User: The target is a YdaS family helix-turn-helix protein from Burkholderia gladioli.

Target sequence: MDTSLIDIWRSLSRVQREDLAARCGTTANHLRNVAYRLKRCSPGLAVALERETCGRLRCDVLCPDKVDWSYLREGQK

Starting nanobody, numbered sequentially: QVQLVESGGGLVQAGGSLRLSCAVSGRSSSEYAMGWFRQAPGKEREFVAGIDSNRGSTYVADSAKGRFTISRDNAKNSVYLQMDSLKPEDTALYYCAARLSLPGDDDWREKNMRYWGQGTQVTVSS

Modelled complex:
Amino acid sequence: MDTSLIDIWRSLSRVQREDLAARCGTTANHLRNVAYRLKRCSPGLAVALERETCGRLRCDVLCPDKVDWSYLREGQK
Amino acid sequence: QVQLVESGGGLVQAGGSLRLSCAVSGRSSSEYAMGWFRQAPGKEREFVAGIDSNRGSTYVADSAKGRFTISRDNAKNSVYLQMDSLKPEDTALYYCAARLSLPGDDDWREKNMRYWGQGTQVTVSS
């Protein structure tokens, strides 16, 4: 995967970071901690990040251990 | 919080021109990819034109190419849609929409737009 959360984070202005975090239901500080791997990415945040980055981030990469993503994606093309 | 307010719609004869405006408040429009969508009666809302935040690249739907131009004025925190050579099939409710701008992102699908205005009506008579 060539695009990572830390790469996205570093590309954003402070206002863009706050907006992204708010749309994901979290804070900019928590999102920063997830980007720097100081906190784990929850399944809910992983889905929100995939949604809000229009698929540039992948929830199965962000949160690989806790959800059977392959099962959930079988009905999608 | 981002708020979008459209204006400039109205009734115009075929072949005429209109300029739609989208006033952005709460945030700078330069932080967002901004687009225009339209919905004719009984049809799904469709993309018309978009402008990204980083390099000002513009995107225009095939049905509007050569006739519509999107632009951004950072000093007025506004985005414009100049519509020339209007046709009766351009009659629709026109919406301004925004999403977070990401590098290399040209995705203008309706489901990816996060903020929407109330719309402004454009009616083109023959």

Expert: All structures and binding effects here are computed, not measured, with a model scoring each interface.

User: What does serine in place of the nanobody's Arg114, in CDR3, do?

Expert: The predicted effect is neutral, so the starting design remains the incumbent, the best so far. Arginine forms a salt bridge with target Glu52 and hydrogen-bonds to the backbone of target Arg51, but sits near the positive charges of Arg51 and Arg23. Serine keeps only contact with Arg23, and the binder's Glu31 also loses a hydrogen bond to target Gln16. Relief from repulsion may offset these losses.

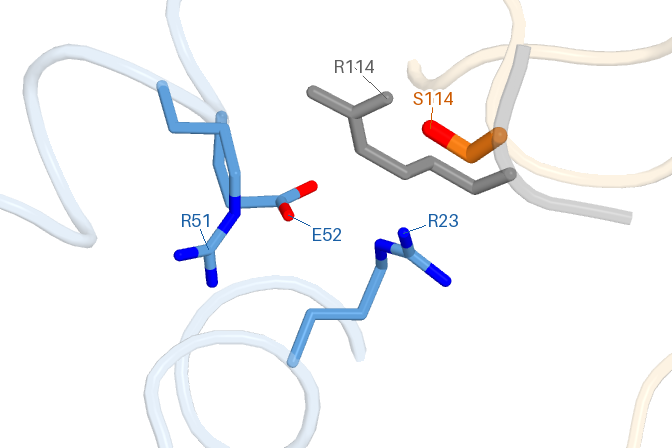
Serine in place of Arg114 near target Arg23, Arg51 and Glu52, with the old side chain gray, the new orange and target residues blue. Only one of the repeated predictions is pictured each time, with dashes for its possible hydrogen bonds; the text counts only contacts that most of the models share.

User: And methionine in place of Tyr32, in CDR1?

Expert: This mutant is inferior by the score. Tyrosine rests against target Asp19 and hydrogen-bonds to it, while the mutant has no reliable pose. Methionine lacks both ring and hydroxyl, which probably matters beside a carboxylate.

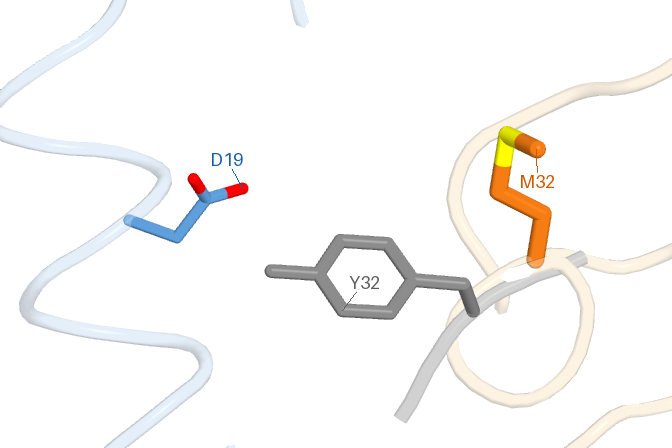
Methionine in place of Tyr32, near target Asp19.

User: What about isoleucine in place of Leu100, in CDR3?

Expert: The predicted effect is strongly positive, and this mutant becomes the incumbent. Leucine touches target Gln16 and Leu20; isoleucine adds Asp19, although the binder's Glu31 loses a hydrogen bond to Gln16. Branching nearer the backbone may fit this helix face better.

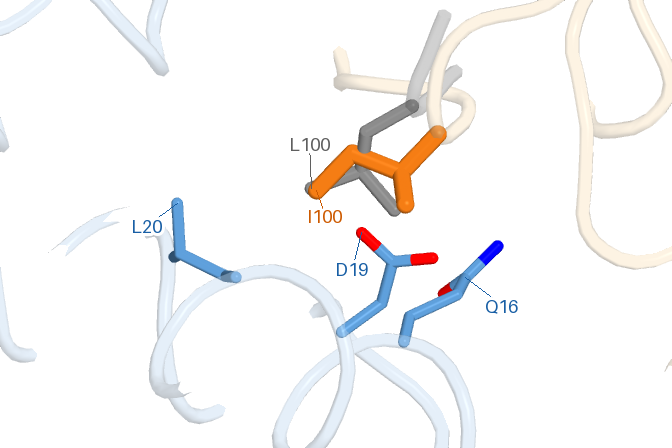
Isoleucine in place of Leu100, near target Gln16, Asp19 and Leu20.

User: Building on that, aspartate in place of Glu31, with serine in place of both Lys111 and Arg114?

Expert: By the score, it is far inferior. No dependable pose emerges. In the incumbent, Glu31 hydrogen-bonds to target Ser13 and lies against Val15 and Gln16, while the binder's Lys111 has no stable contact. Serine at 114 was tolerated earlier, so aspartate's shorter reach is a suspect, though untested alone.

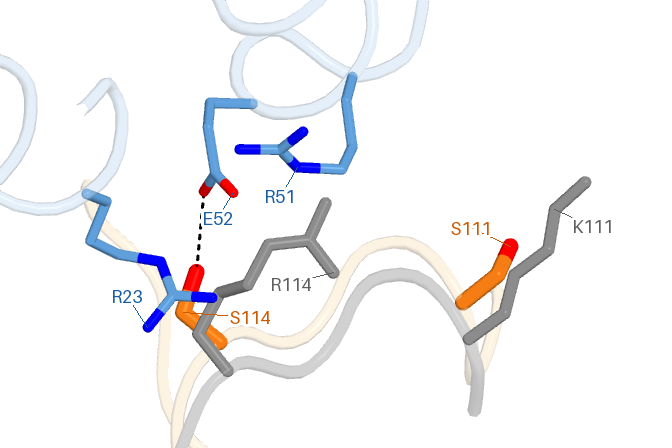
Serine in place of Arg114 and Lys111, with target Arg23, Arg51 and Glu52.

User: Leucine in place of Ile100, histidine in place of Arg114 and serine in place of Tyr115?

Expert: The predicted effect is strongly negative. The model cannot place this mutant confidently. It undoes the isoleucine gain and removes Tyr115, which hydrogen-bonds to target Asp19 and lies against Asp19 and Arg23. Serine is probably too short to substitute, and histidine's share is unknown.

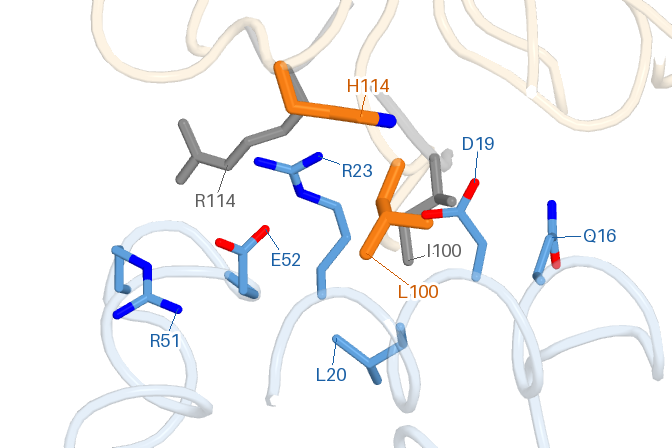
Histidine in place of Arg114 and leucine in place of Ile100, laid onto the earlier pose near target Gln16, Asp19, Arg23 and Glu52.

User: Valine in place of Ile100, aspartate in place of Ser101 and tyrosine in place of Leu102?

Expert: This CDR3 mutant scores far below the incumbent. Its pose is uncertain. Valine offers less surface to the target helix, and tyrosine is bulkier than the leucine lying against target Thr53 and Arg56. Ser101 only grazes target Leu12 and Gln16. Any of these mutations could contribute.

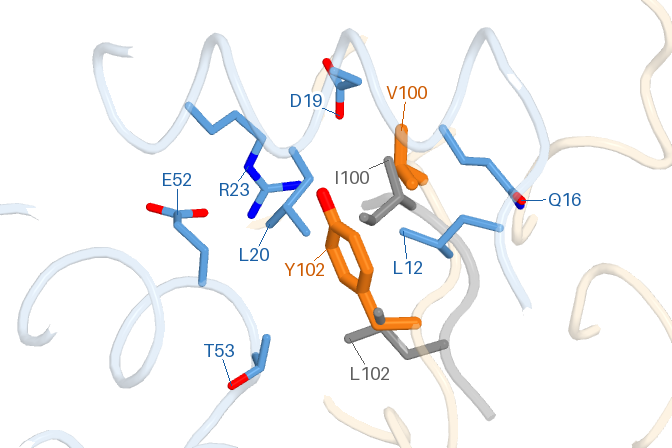
Tyrosine in place of Leu102 and valine in place of Ile100, near target Gln16, Asp19, Leu20 and Thr53.

User: Tyrosine in place of Leu102 again, with leucine in place of Asn54 and glycine in place of Ser101?

Expert: Again the predicted effect is large and negative. There is no trustworthy pose. The binder's Asn54, in CDR2, has no stable contact to lose. Tyrosine at 102 is common to both mutants, but glycine could also loosen the loop.

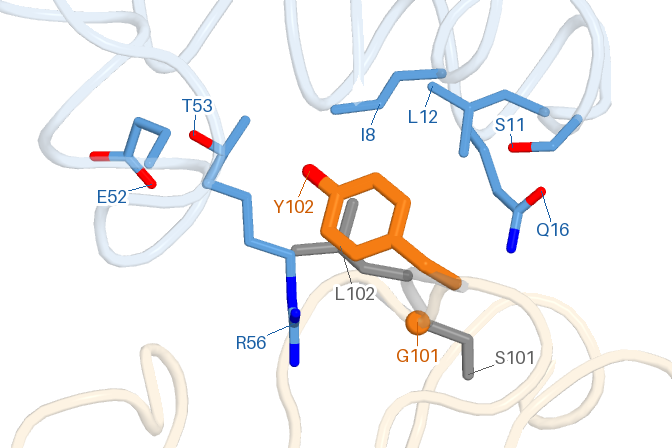
Tyrosine in place of Leu102 and glycine in place of Ser101, near target Leu12, Gln16, Thr53 and Arg56.

User: Just leucine in place of Asp105, in CDR3?

Expert: It is much inferior by the score. Aspartate makes a backbone hydrogen bond with target Arg56; leucine instead rests on Cys54 and Arg56. Meanwhile the binder's Ile100 loses target Asp19 and Leu102 loses Arg56, while Arg99 no longer sits near Arg56's like charge. In this setting, the new packing seems to come at the expense of the loop's fit.

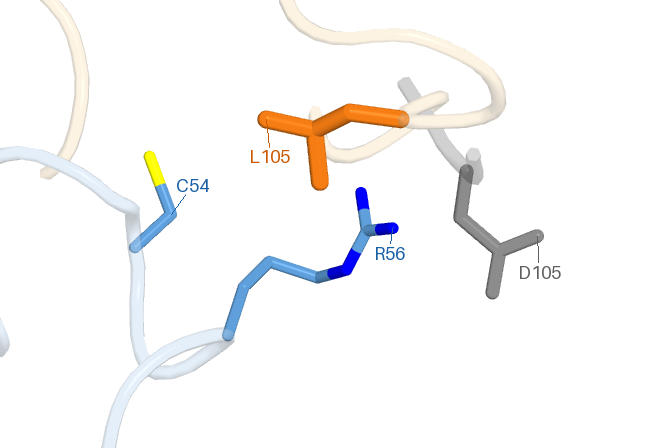
Leucine in place of Asp105, near target Cys54 and Arg56.

User: Aspartate in place of both Asn54 and Ser101, plus phenylalanine in place of Leu102?

Expert: The predicted effect is negative. Phenylalanine keeps target Thr53 and Arg56 and adds Ile8 and Leu12, but the binder's Arg114 stops packing against target Glu52. Neither aspartate makes substantial contact. The extra hydrophobic contact does not carry the combination, and the cause of the drop is unclear.

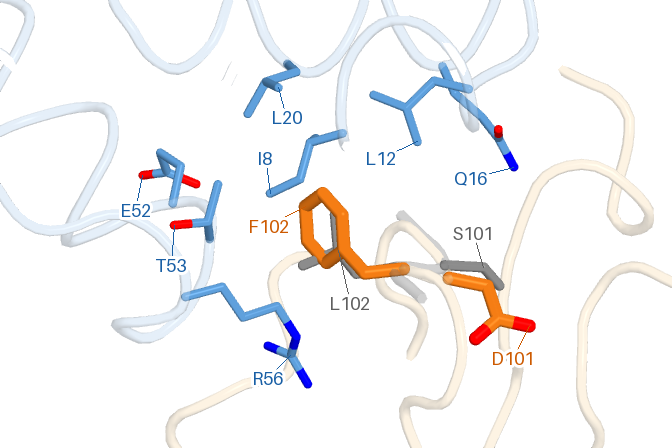
Phenylalanine in place of Leu102 and aspartate in place of Ser101, near target Ile8, Leu12, Gln16, Thr53 and Arg56.

User: Methionine in place of Gly104, proline in place of Asn112 and histidine in place of Tyr115?

Expert: The score rates this mutant inferior. It adopts a different pose, with methionine against target Ile8, Thr53 and Arg56, where glycine only brushed Arg56. Proline loses asparagine's contact with target Cys54, and histidine loses tyrosine's hold on Asp19 and Arg23. Those losses may outweigh the new packing.

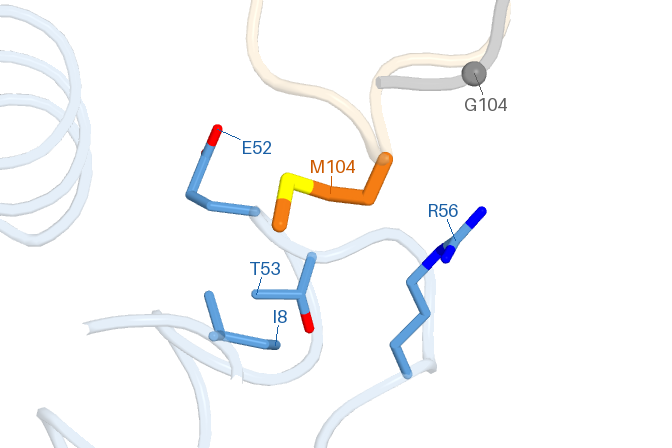
Methionine in place of Gly104 near target Ile8, Thr53 and Arg56, with the old binder laid onto the new pose.

User: Arginine in place of Tyr32, threonine in place of Asp106 and alanine in place of Tyr115?

Expert: The predicted effect is sharply negative. No convincing pose results. Both tyrosines that hydrogen-bond to target Asp19 are gone, a likelier cause than losing Asp106, which merely skims target Arg56. Arginine could in principle pair with Asp19, but does not rescue this mutant.

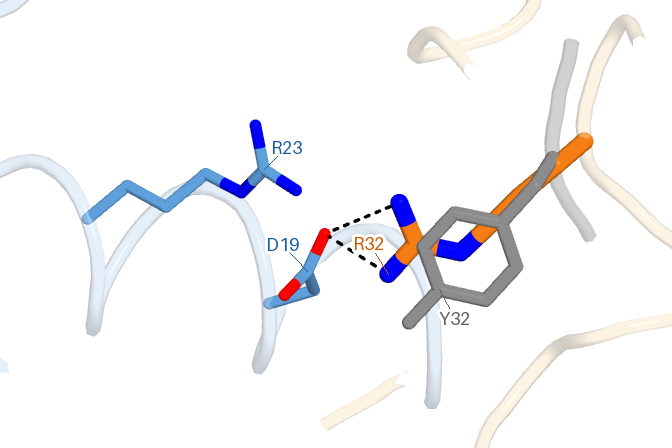
Arginine in place of Tyr32, near target Asp19 and Arg23.

User: Isoleucine in place of both Leu102 and Arg114, with tyrosine in place of Asp106?

Expert: It is inferior by a wide margin in the score. The pose is unresolved. The mutations reshape the contact with target Thr53, remove the salt bridge to Glu52 and add bulk near Arg56, and their effects cannot be separated.

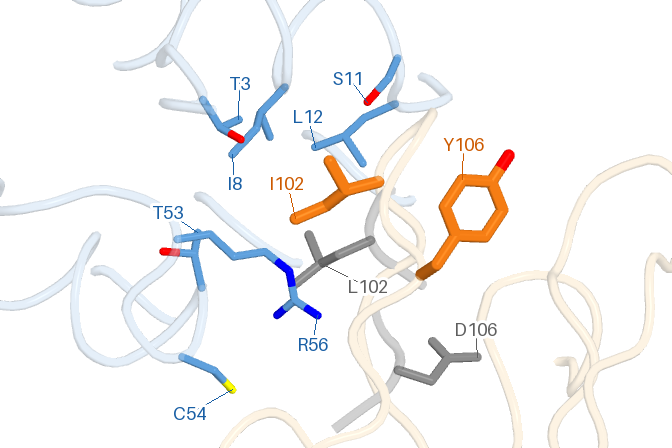
Isoleucine in place of Leu102 and tyrosine in place of Asp106, near target Thr53, Cys54 and Arg56.

User: Arginine in place of Glu31, lysine in place of Ile100 and valine in place of Asn112?

Expert: A large negative effect is predicted. The model finds no reliable placement. The mutant reverses the charge beside target Ser13, puts a charge against hydrophobic Leu20 and alters the contact with Cys54, each a plausible cost.

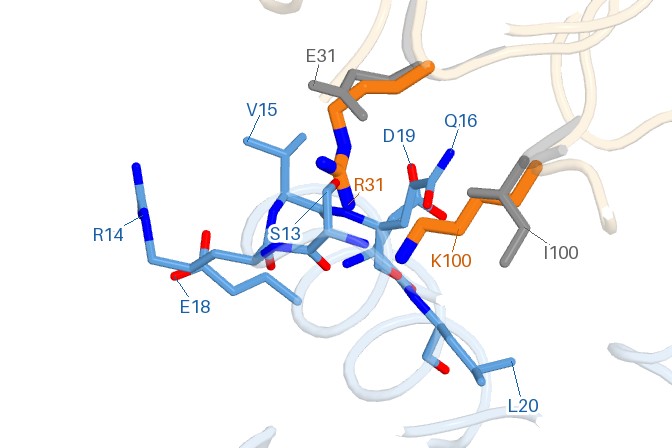
Lysine in place of Ile100 and arginine in place of Glu31, laid onto the earlier pose near target Ser13, Gln16, Asp19 and Leu20.

User: Serine in place of Lys111, alone?

Expert: The score is essentially unchanged, and the incumbent stays. Neither residue makes lasting contact with the target. This strengthens the suspicion about aspartate at binder position 31 earlier, although mutations can interact.

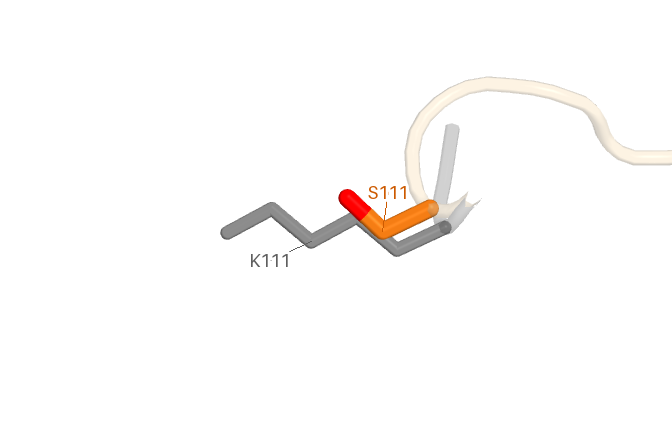
Serine in place of Lys111, with no target residue close enough to draw.

User: Leucine in place of Glu31, threonine in place of Ser101 and lysine in place of Arg114?

Expert: This mutant is far inferior by the score. It lacks a credible pose. Lysine preserves the charge near target Glu52, but leucine's side chain cannot hydrogen-bond to Ser13. That loss is a possible cause, though not an isolated one.

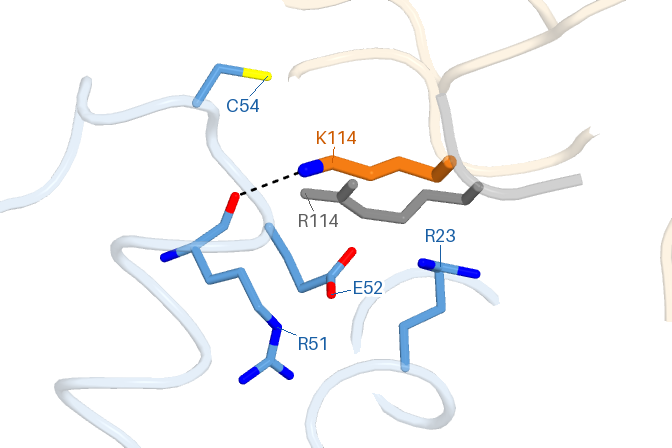
Lysine in place of Arg114, near target Arg23, Arg51 and Glu52.

User: Arginine in place of both Glu31 and Tyr32, and methionine in place of Leu102?

Expert: The predicted effect is heavily negative. No pose is dependable. CDR1 loses the side chains that hydrogen-bond to target Ser13 and Asp19, and its added positive charge may suit this arginine-rich target poorly. Methionine's role is unknown.

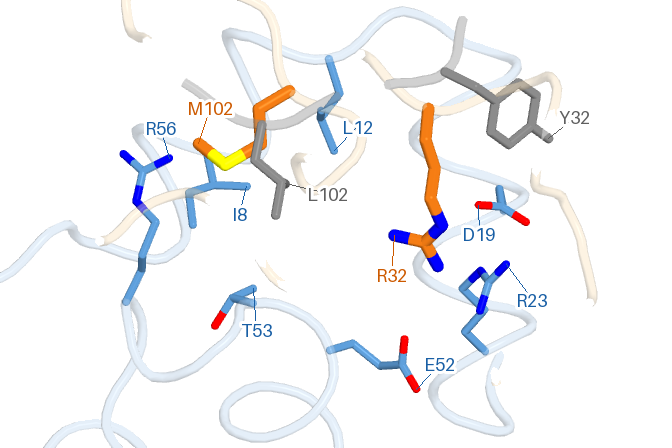
Methionine in place of Leu102 and arginine in place of Tyr32, near target Asp19, Thr53 and Arg56.

User: Histidine in place of Asn112?

Expert: The score puts it far behind the incumbent. Asparagine sits against target Cys54, and this mutation alone leaves the pose uncertain. The ring may not fit there, or asparagine may help shape CDR3.

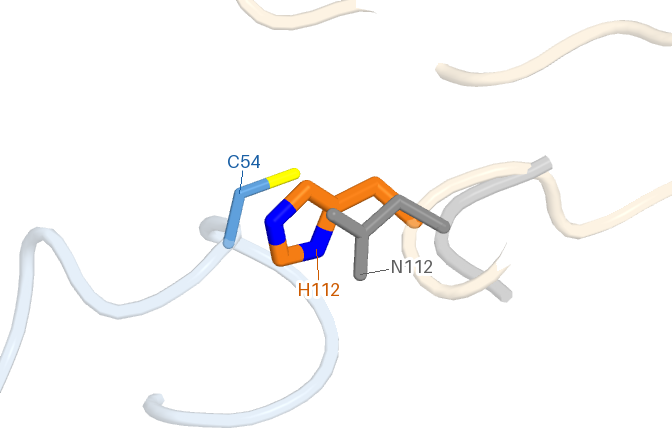
Histidine in place of Asn112, near target Cys54.

User: Asparagine in place of Ala33, leucine in place of Asp105 and serine in place of Arg114?

Expert: This mutant is superior by the score and becomes the incumbent. Leucine trades the hydrogen bond with target Arg56 for packing against Cys54. Serine gives up the Glu52 salt bridge, but removes a like charge beside target Arg23 and makes a backbone hydrogen bond with it. Position 33, in CDR1, has no steady contact before or after.

Elsewhere, the binder's Arg27 gains target Asp19, and Arg99 leaves target Arg56 and hydrogen-bonds to the Glu52 backbone. Ile100 exchanges target Leu20 for Leu12, and Leu102 loses Arg56. Leucine at 105 was strongly unfavorable alone and serine at 114 neutral in the starting design, so the gain belongs to the combination, perhaps through a resettling of CDR3.

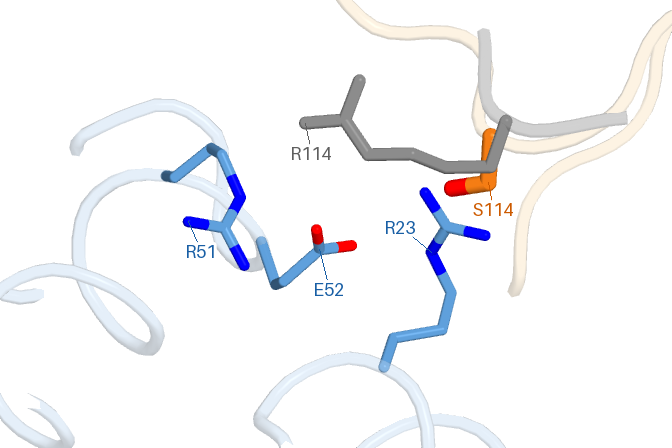
Serine in place of Arg114, near target Arg23, Arg51 and Glu52.

User: Which design is best overall?

Expert: That last mutant, carrying Asn33, Ile100, Leu105 and Ser114. It is far superior to the start by the score, with a moderately confident predicted interface.

Final sequence: QVQLVESGGGLVQAGGSLRLSCAVSGRSSSEYNMGWFRQAPGKEREFVAGIDSNRGSTYVADSAKGRFTISRDNAKNSVYLQMDSLKPEDTALYYCAARISLPGLDDWREKNMSYWGQGTQVTVSS

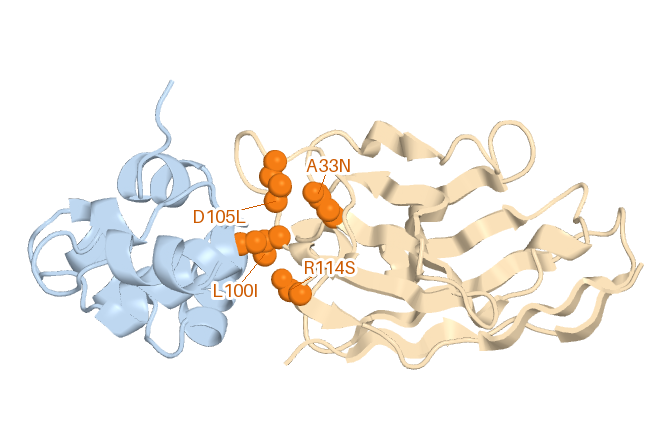
The whole final complex, with the target pale blue, the binder pale orange and side chains that differ from the start as orange spheres.

User: What does this target want from a binder?

Expert: The predictions favor surrounding target Asp19 with hydrogen-bonding tyrosines at binder positions 32 and 115, joined by a salt bridge from Arg27. They favor isoleucine at 100 against the same helix, the clearest single gain, and retaining Glu31 beside target Ser13. On the other side, the binder's Leu102 covers target Thr53, Pro103 meets Ile8, Arg99 bonds to the Glu52 backbone, and compact Asn112 sits against Cys54. Position 114 can be small and neutral beside target Arg23, and 111 tolerates serine.

They disfavor methionine at 32, histidine at 112, and leucine at 105 without its accompanying mutations. Mutants replacing Glu31, Leu102 or Tyr115 all score lower, though always with other changes present. Added hydrophobic contact is no guarantee of better predicted binding, especially when existing contacts are lost.